The starting design is a nanobody with no reliably predicted position on its target, the molybdopterin synthase sulfur carrier subunit of an Acidobacteriota bacterium (possibly just one domain). Every structure and outcome here is computed; none comes from an assay.

Target: MRVNIRVFARLRDIVGAAELDRDVPTGTTAQRLWEDLVEEFPDISTYTGSISTAVNAEYAKMETVLDDGDEVAFLPPVSGGEVPGSHWVRLCLKN

Starting nanobody: QVQLVESGGGLVQAGGSLRLSCAASGRTSSSFSYGWFRQAPGKEREIVGAITGPRGRTYYADSVRGRVTISRDYAQNTVYLQMNSLKPEDTAVYYCAALVLPLPPLLGHPEFYEYWGQGTQVTVSS

Numbering is sequential along each chain, with no antibody scheme. CDR1, CDR2 and CDR3 are the binder's variable loops. Each variant is compared with the incumbent, the best design so far.

## Variant 1: L101R

Q: The binder's L101, in CDR3, has no established partner. Which way does L101R push predicted binding?

A: Downward. Swapping a hydrophobic side chain for a charged one leaves the placement uncertain, so contacts cannot explain the drop.

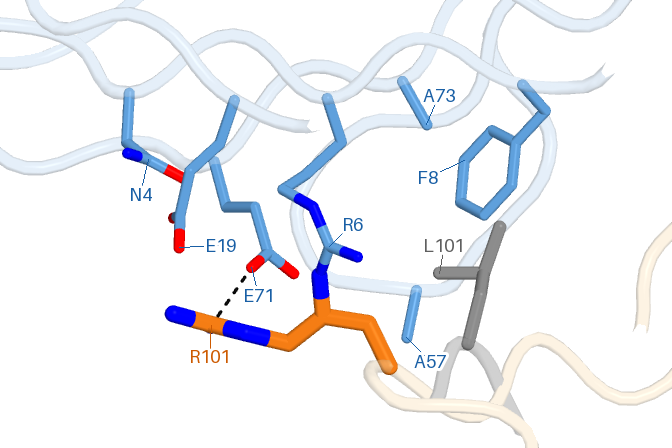
L101R near target R6, F8 and E71, with the old side chain gray, the new one orange and target residues blue. Throughout, dashed lines are the polar contacts of just the one model drawn; the text counts only contacts that most of the models share.

## Variant 2: G108D, F112W

Q: Neither CDR3 position has known contacts. Would G108D with F112W make the binder better?

A: Probably not; predicted binding is worse. No dependable pose emerges, and the added charge and larger ring cannot be judged separately.

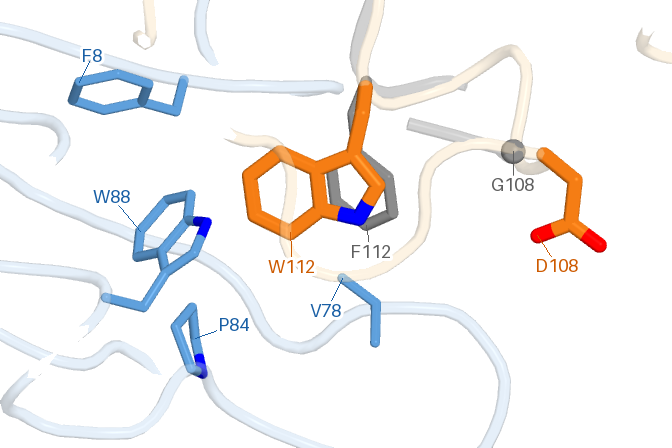
G108D and F112W near target F8, V78, P84 and W88, with the old binder laid onto the new pose.

## Variant 3: L103F

Q: What CDR3's L103 touches is unknown. Is L103F a predicted gain, a loss or neutral?

A: Neutral. An aromatic ring here does not by itself settle the binder onto the target, and the starting design stays.

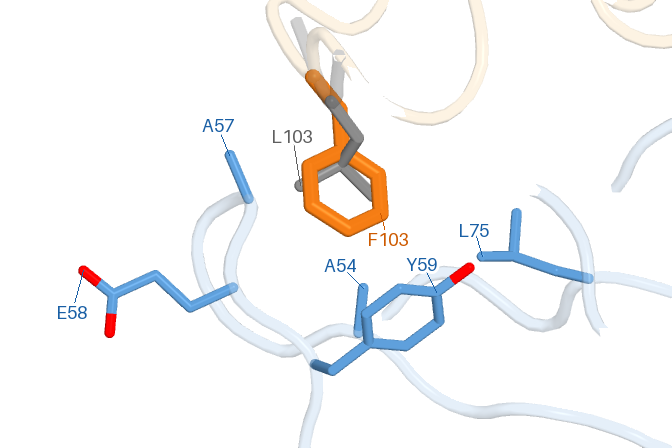
L103F near target A54, A57, Y59 and L75.

## Variant 4: V100M, L103I, E111G

Q: These CDR3 residues have no defined partners. Is binding gained or reduced with V100M, L103I and E111G?

A: Reduced, by prediction. The variant reshapes hydrophobic side chains and removes a charge, but its pose is too uncertain to suggest a cause.

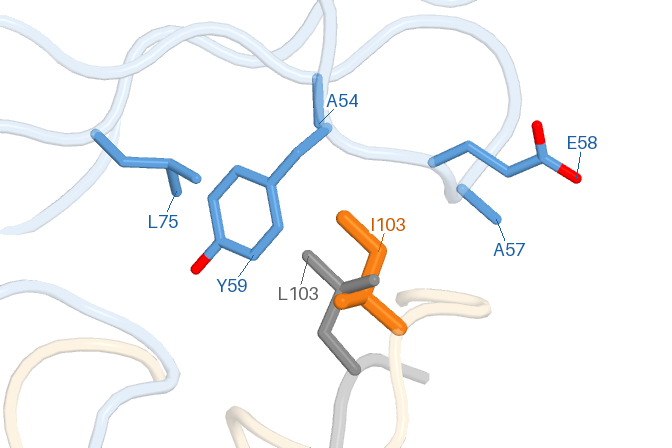
L103I near target A54, A57, Y59 and L75.

## Variant 5: P102Y

Q: CDR3's P102 has no assignable contact. Would P102Y disrupt binding?

A: Yes, modelled binding weakens, and the placement stays unresolved. Proline restricts the backbone, so replacing it may loosen the loop.

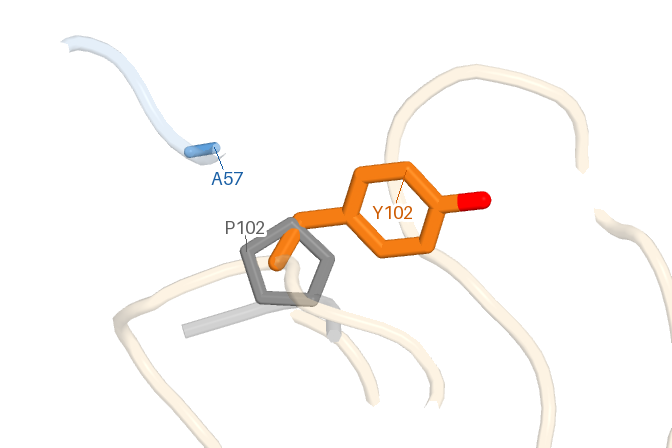
P102Y near target A57.

## Variant 6: P105W

Q: CDR3's P105 also lacks a known partner. In which direction does P105W move predicted binding?

A: Downward. Tryptophan may be too bulky here, though there is no trustworthy pose to check this against.

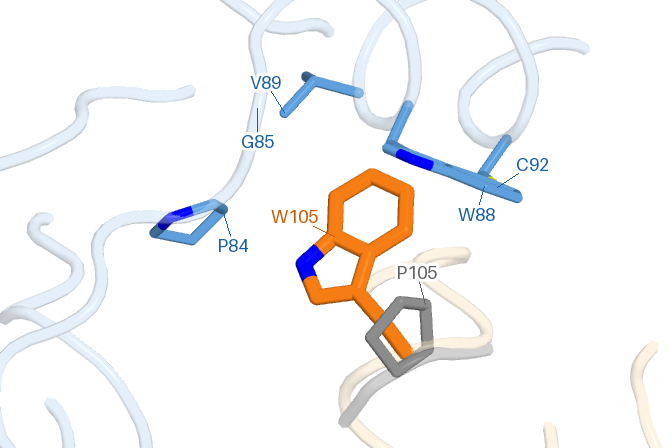
P105W near target P84, G85 and W88, with the old binder laid onto the new pose.

## Variant 7: V100N, F112Y

Q: Neither V100 nor F112, both in CDR3, has settled contacts. Would V100N with F112Y improve the binder?

A: Probably, yes. Predicted binding improves, a defined pose appears, and this becomes the incumbent. N100 makes a backbone hydrogen bond with target R6. Y112 rests against target L75, V78 and P84 and hydrogen-bonds to the backbone of P76. Tyrosine keeps phenylalanine's ring and adds a hydroxyl, which plausibly suits a hydrophobic patch edged by exposed backbone. Neither mutation is tested alone.

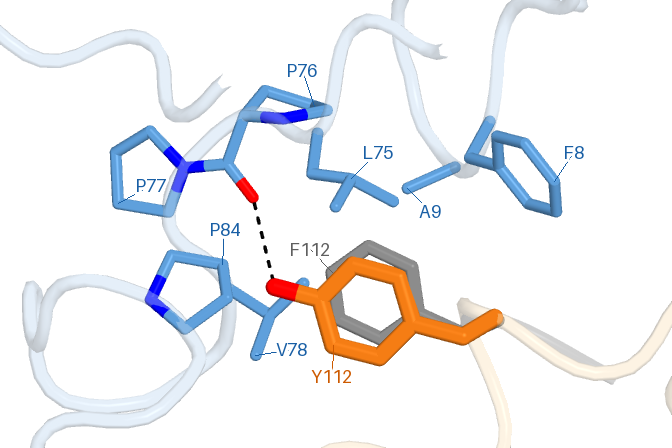
F112Y near target L75, P76, V78 and P84.

## Variant 8: S31R

Q: The binder's S31, in CDR1, makes no lasting target contact. Does S31R count as a predicted gain, a loss or neutral?

A: A large gain, and it is carried forward. R31 forms a salt bridge with E71 on a target strand, an acid that short, uncharged serine leaves unused. That pairing apparently outweighs both the nearby positive charge of target R6 and the loss of binder L101's packing on target L75.

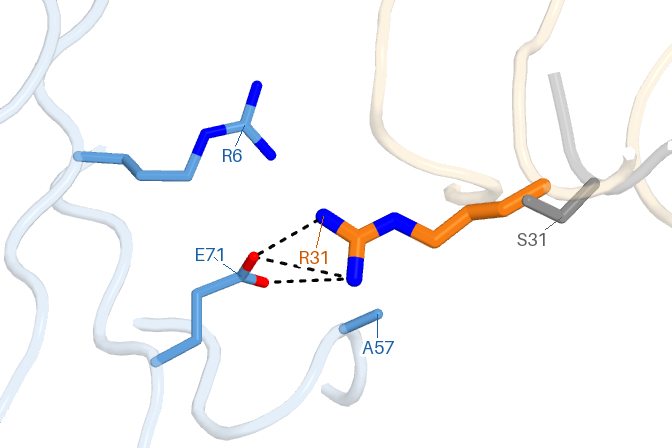
S31R near target R6, A57 and E71.

## Variant 9: P105F

Q: CDR3's P105 now lies against target Y59 and G85. Does P105F gain or reduce predicted binding?

A: It reduces it sharply. F105 keeps G85 and reaches target V89 but leaves Y59, while binder L101 regains target L75. Together with P105W, this suggests that large aromatic rings fit poorly here.

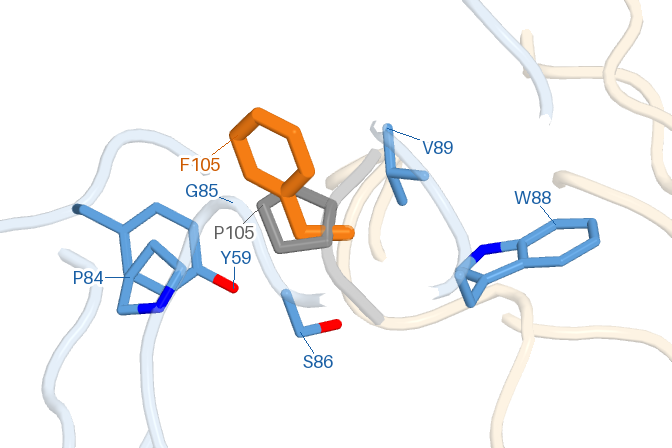
P105F near target Y59, G85 and V89.

## Variant 10: L107R, G108K

Q: Neither L107 nor G108, in CDR3, consistently touches the target. Would L107R with G108K disrupt binding?

A: Yes, severely in the prediction, and the pose becomes unreliable. Adjacent positive charges or the loss of flexible glycine might distort the loop, but the contacts offer no explanation.

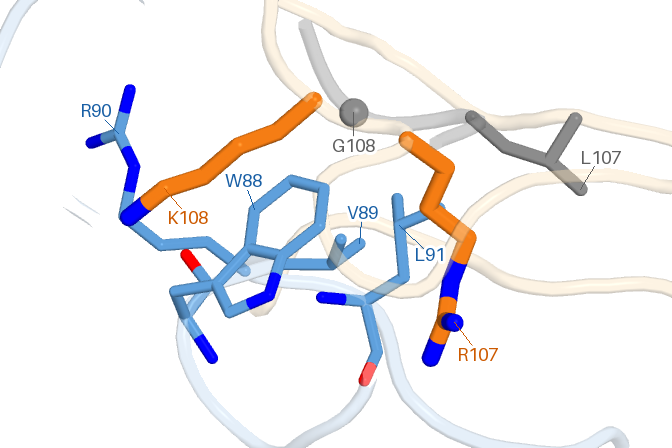
L107R and G108K near target W88, R90 and L91, with the variant laid onto the earlier pose.

## Variant 11: T58V, Y112M

Q: CDR2's T58 grazes target L93. CDR3's Y112 sits against target L75, V78 and P84 and bonds to P76's backbone. Which way do T58V and Y112M push predicted binding?

A: Steeply downward. V58 brushes target C92 instead. M112 keeps V78 and P84 and picks up target F8, but loses L75 and the hydrogen bond. Losing tyrosine's ring and hydroxyl is a likely cause, though T58V may contribute.

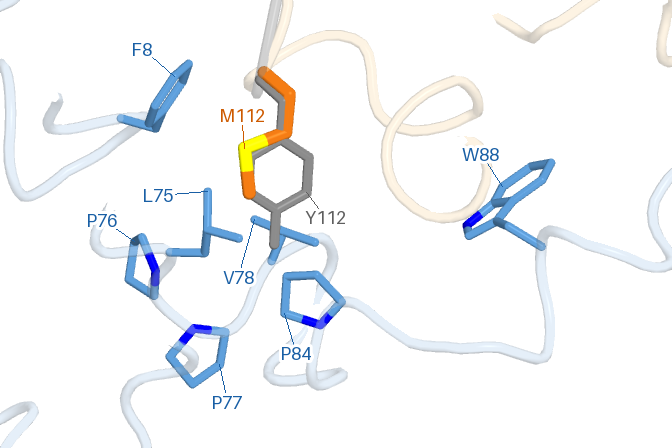
Y112M near target F8, L75, P76, V78 and P84.

## Variant 12: A50K, Y59W, G108I

Q: In the binder's CDR2, A50 has no steady partner and Y59 just reaches target C92; CDR3's G108 makes no regular contact. Would A50K, Y59W and G108I make a better binder?

A: Probably not; predicted binding is far worse, with no credible pose. Every mutation adds bulk, so crowding is possible, but none can be singled out.

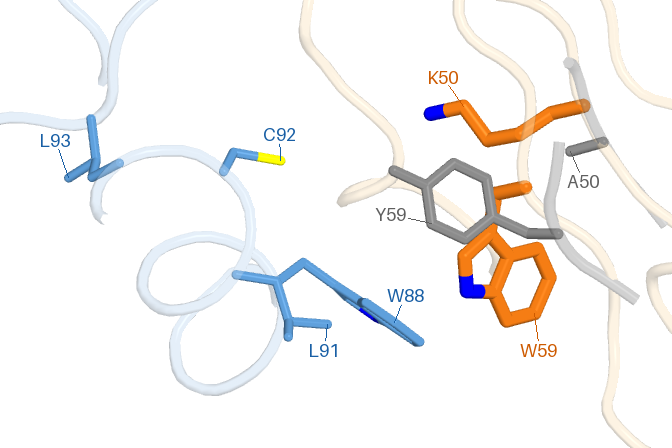
A50K and Y59W near target W88, L91, C92 and L93.

## Variant 13: R55G, L103F, P105D

Q: CDR2's R55 has no stable contact. In CDR3, L103 leans on target Y59, and P105 on target Y59 and G85. Are R55G, L103F and P105D together a predicted gain, a loss or neutral?

A: A gain, and all are carried forward. G55 still has no steady partner. F103 spreads across target A54, A57, E58, Y59 and L75. D105 stays against target Y59 and hydrogen-bonds to it and to G85's backbone. Binder L101 regains target L75 and Y112 adds target A9, while binder E111 loses a hydrogen bond to target S79.

The broad ring plausibly covers more hydrophobic surface, while compact aspartate satisfies polar groups. L103F alone was neutral in the starting design, so any benefit probably depends on other mutations.

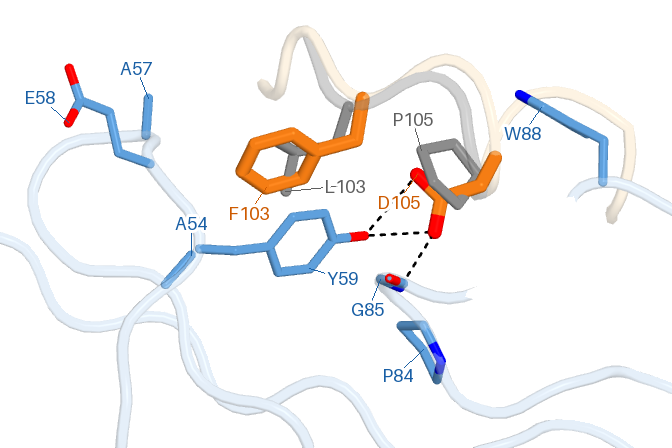
L103F and P105D near target A54, A57, Y59 and G85.

## Variant 14: L107Q, E111Y, Y113Q

Q: In CDR3, L107 skims target L91, E111 rests on target V78, and Y113 grazes the target's helical R12. Is predicted binding gained or reduced with L107Q, E111Y and Y113Q?

A: Greatly reduced, and the placement turns uncertain. The modest old contacts hardly explain this; these residues may help shape the loop.

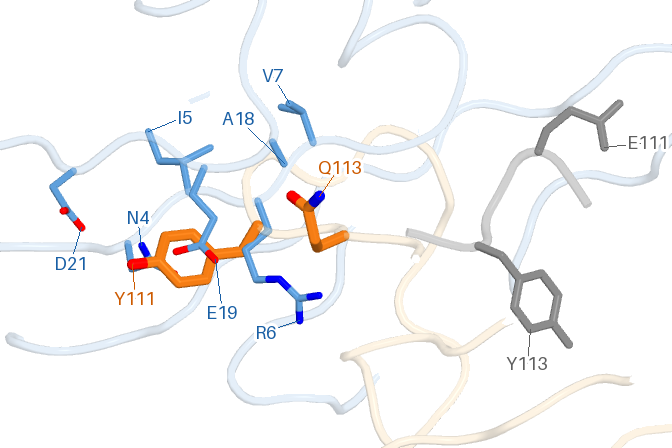
E111Y and Y113Q near target R6, V7 and E19, with the variant laid onto the earlier pose.

## Variant 15: L99T, F103G, P104S

Q: In CDR3, L99 meets target F8, F103 covers the target patch around A57 and Y59, and P104 brushes target L91. Would L99T, F103G and P104S disrupt binding?

A: Yes, predicted binding falls heavily and no firm pose remains. Together they remove hydrophobic surface and loop rigidity, and either loss could matter.

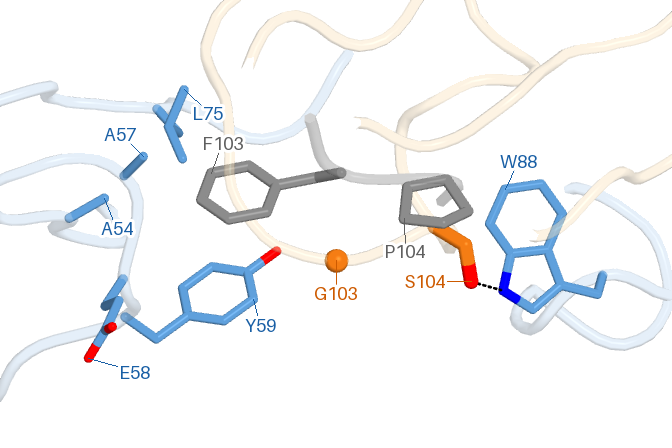
F103G and P104S near target A57, Y59, L75 and W88.

## Variant 16: N100K, F103R

Q: CDR3's N100 lies against target R6 with a backbone hydrogen bond, and F103 covers target A54, A57, E58, Y59 and L75. Where do N100K and F103R push predicted binding?

A: Far downward, without a dependable pose. Lysine may repel target R6, and arginine probably suits the largely hydrophobic patch poorly; the effects cannot be separated.

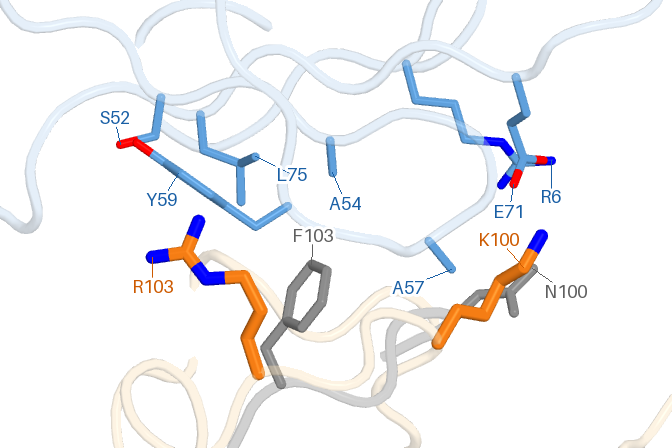
N100K and F103R near target R6, A54, Y59 and L75.

## What the target wants

The best design is variant 13, carrying S31R, R55G, V100N, L103F, P105D and F112Y. It has a confidently modelled interface and is predicted to bind far better than the start.

Final nanobody: QVQLVESGGGLVQAGGSLRLSCAASGRTSSRFSYGWFRQAPGKEREIVGAITGPGGRTYYADSVRGRVTISRDYAQNTVYLQMNSLKPEDTAVYYCAALNLPFPDLLGHPEYYEYWGQGTQVTVSS

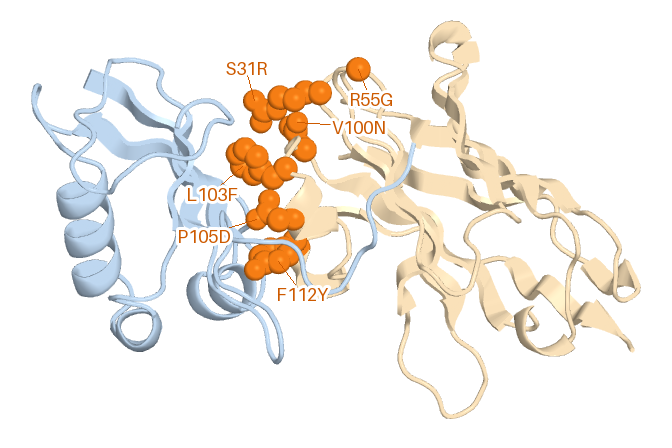
The final complex, with the target pale blue, the binder pale orange and side chains that differ from the start as orange spheres.

The predictions favor a CDR3 that covers the target's hydrophobic surface: leucines at 99 and 101 on target F8, phenylalanine at 103 around A54, A57 and Y59, and L106 and Y112 on L75 and P84. At the edge, binder I47 and Y59 pack against target L91, and framework D62 and R65 against C92.

They also favor well-placed polar groups. Arginine at 31, facing target E71, is the only mutation that improves predicted binding when tried alone. Tyrosine at 112 bonds to target P76's backbone, aspartate at 105 to Y59 and G85, and binder N100 and E114 engage target R6, the latter through a salt bridge.

The predictions argue against large aromatics at 105 and, in the unsettled starting design, arginine at 101 or tyrosine at 102. More tentatively, since these mutations come in groups, they discourage positive charge at 100, 103, 107 and 108, or giving up the rings at 103 and 112.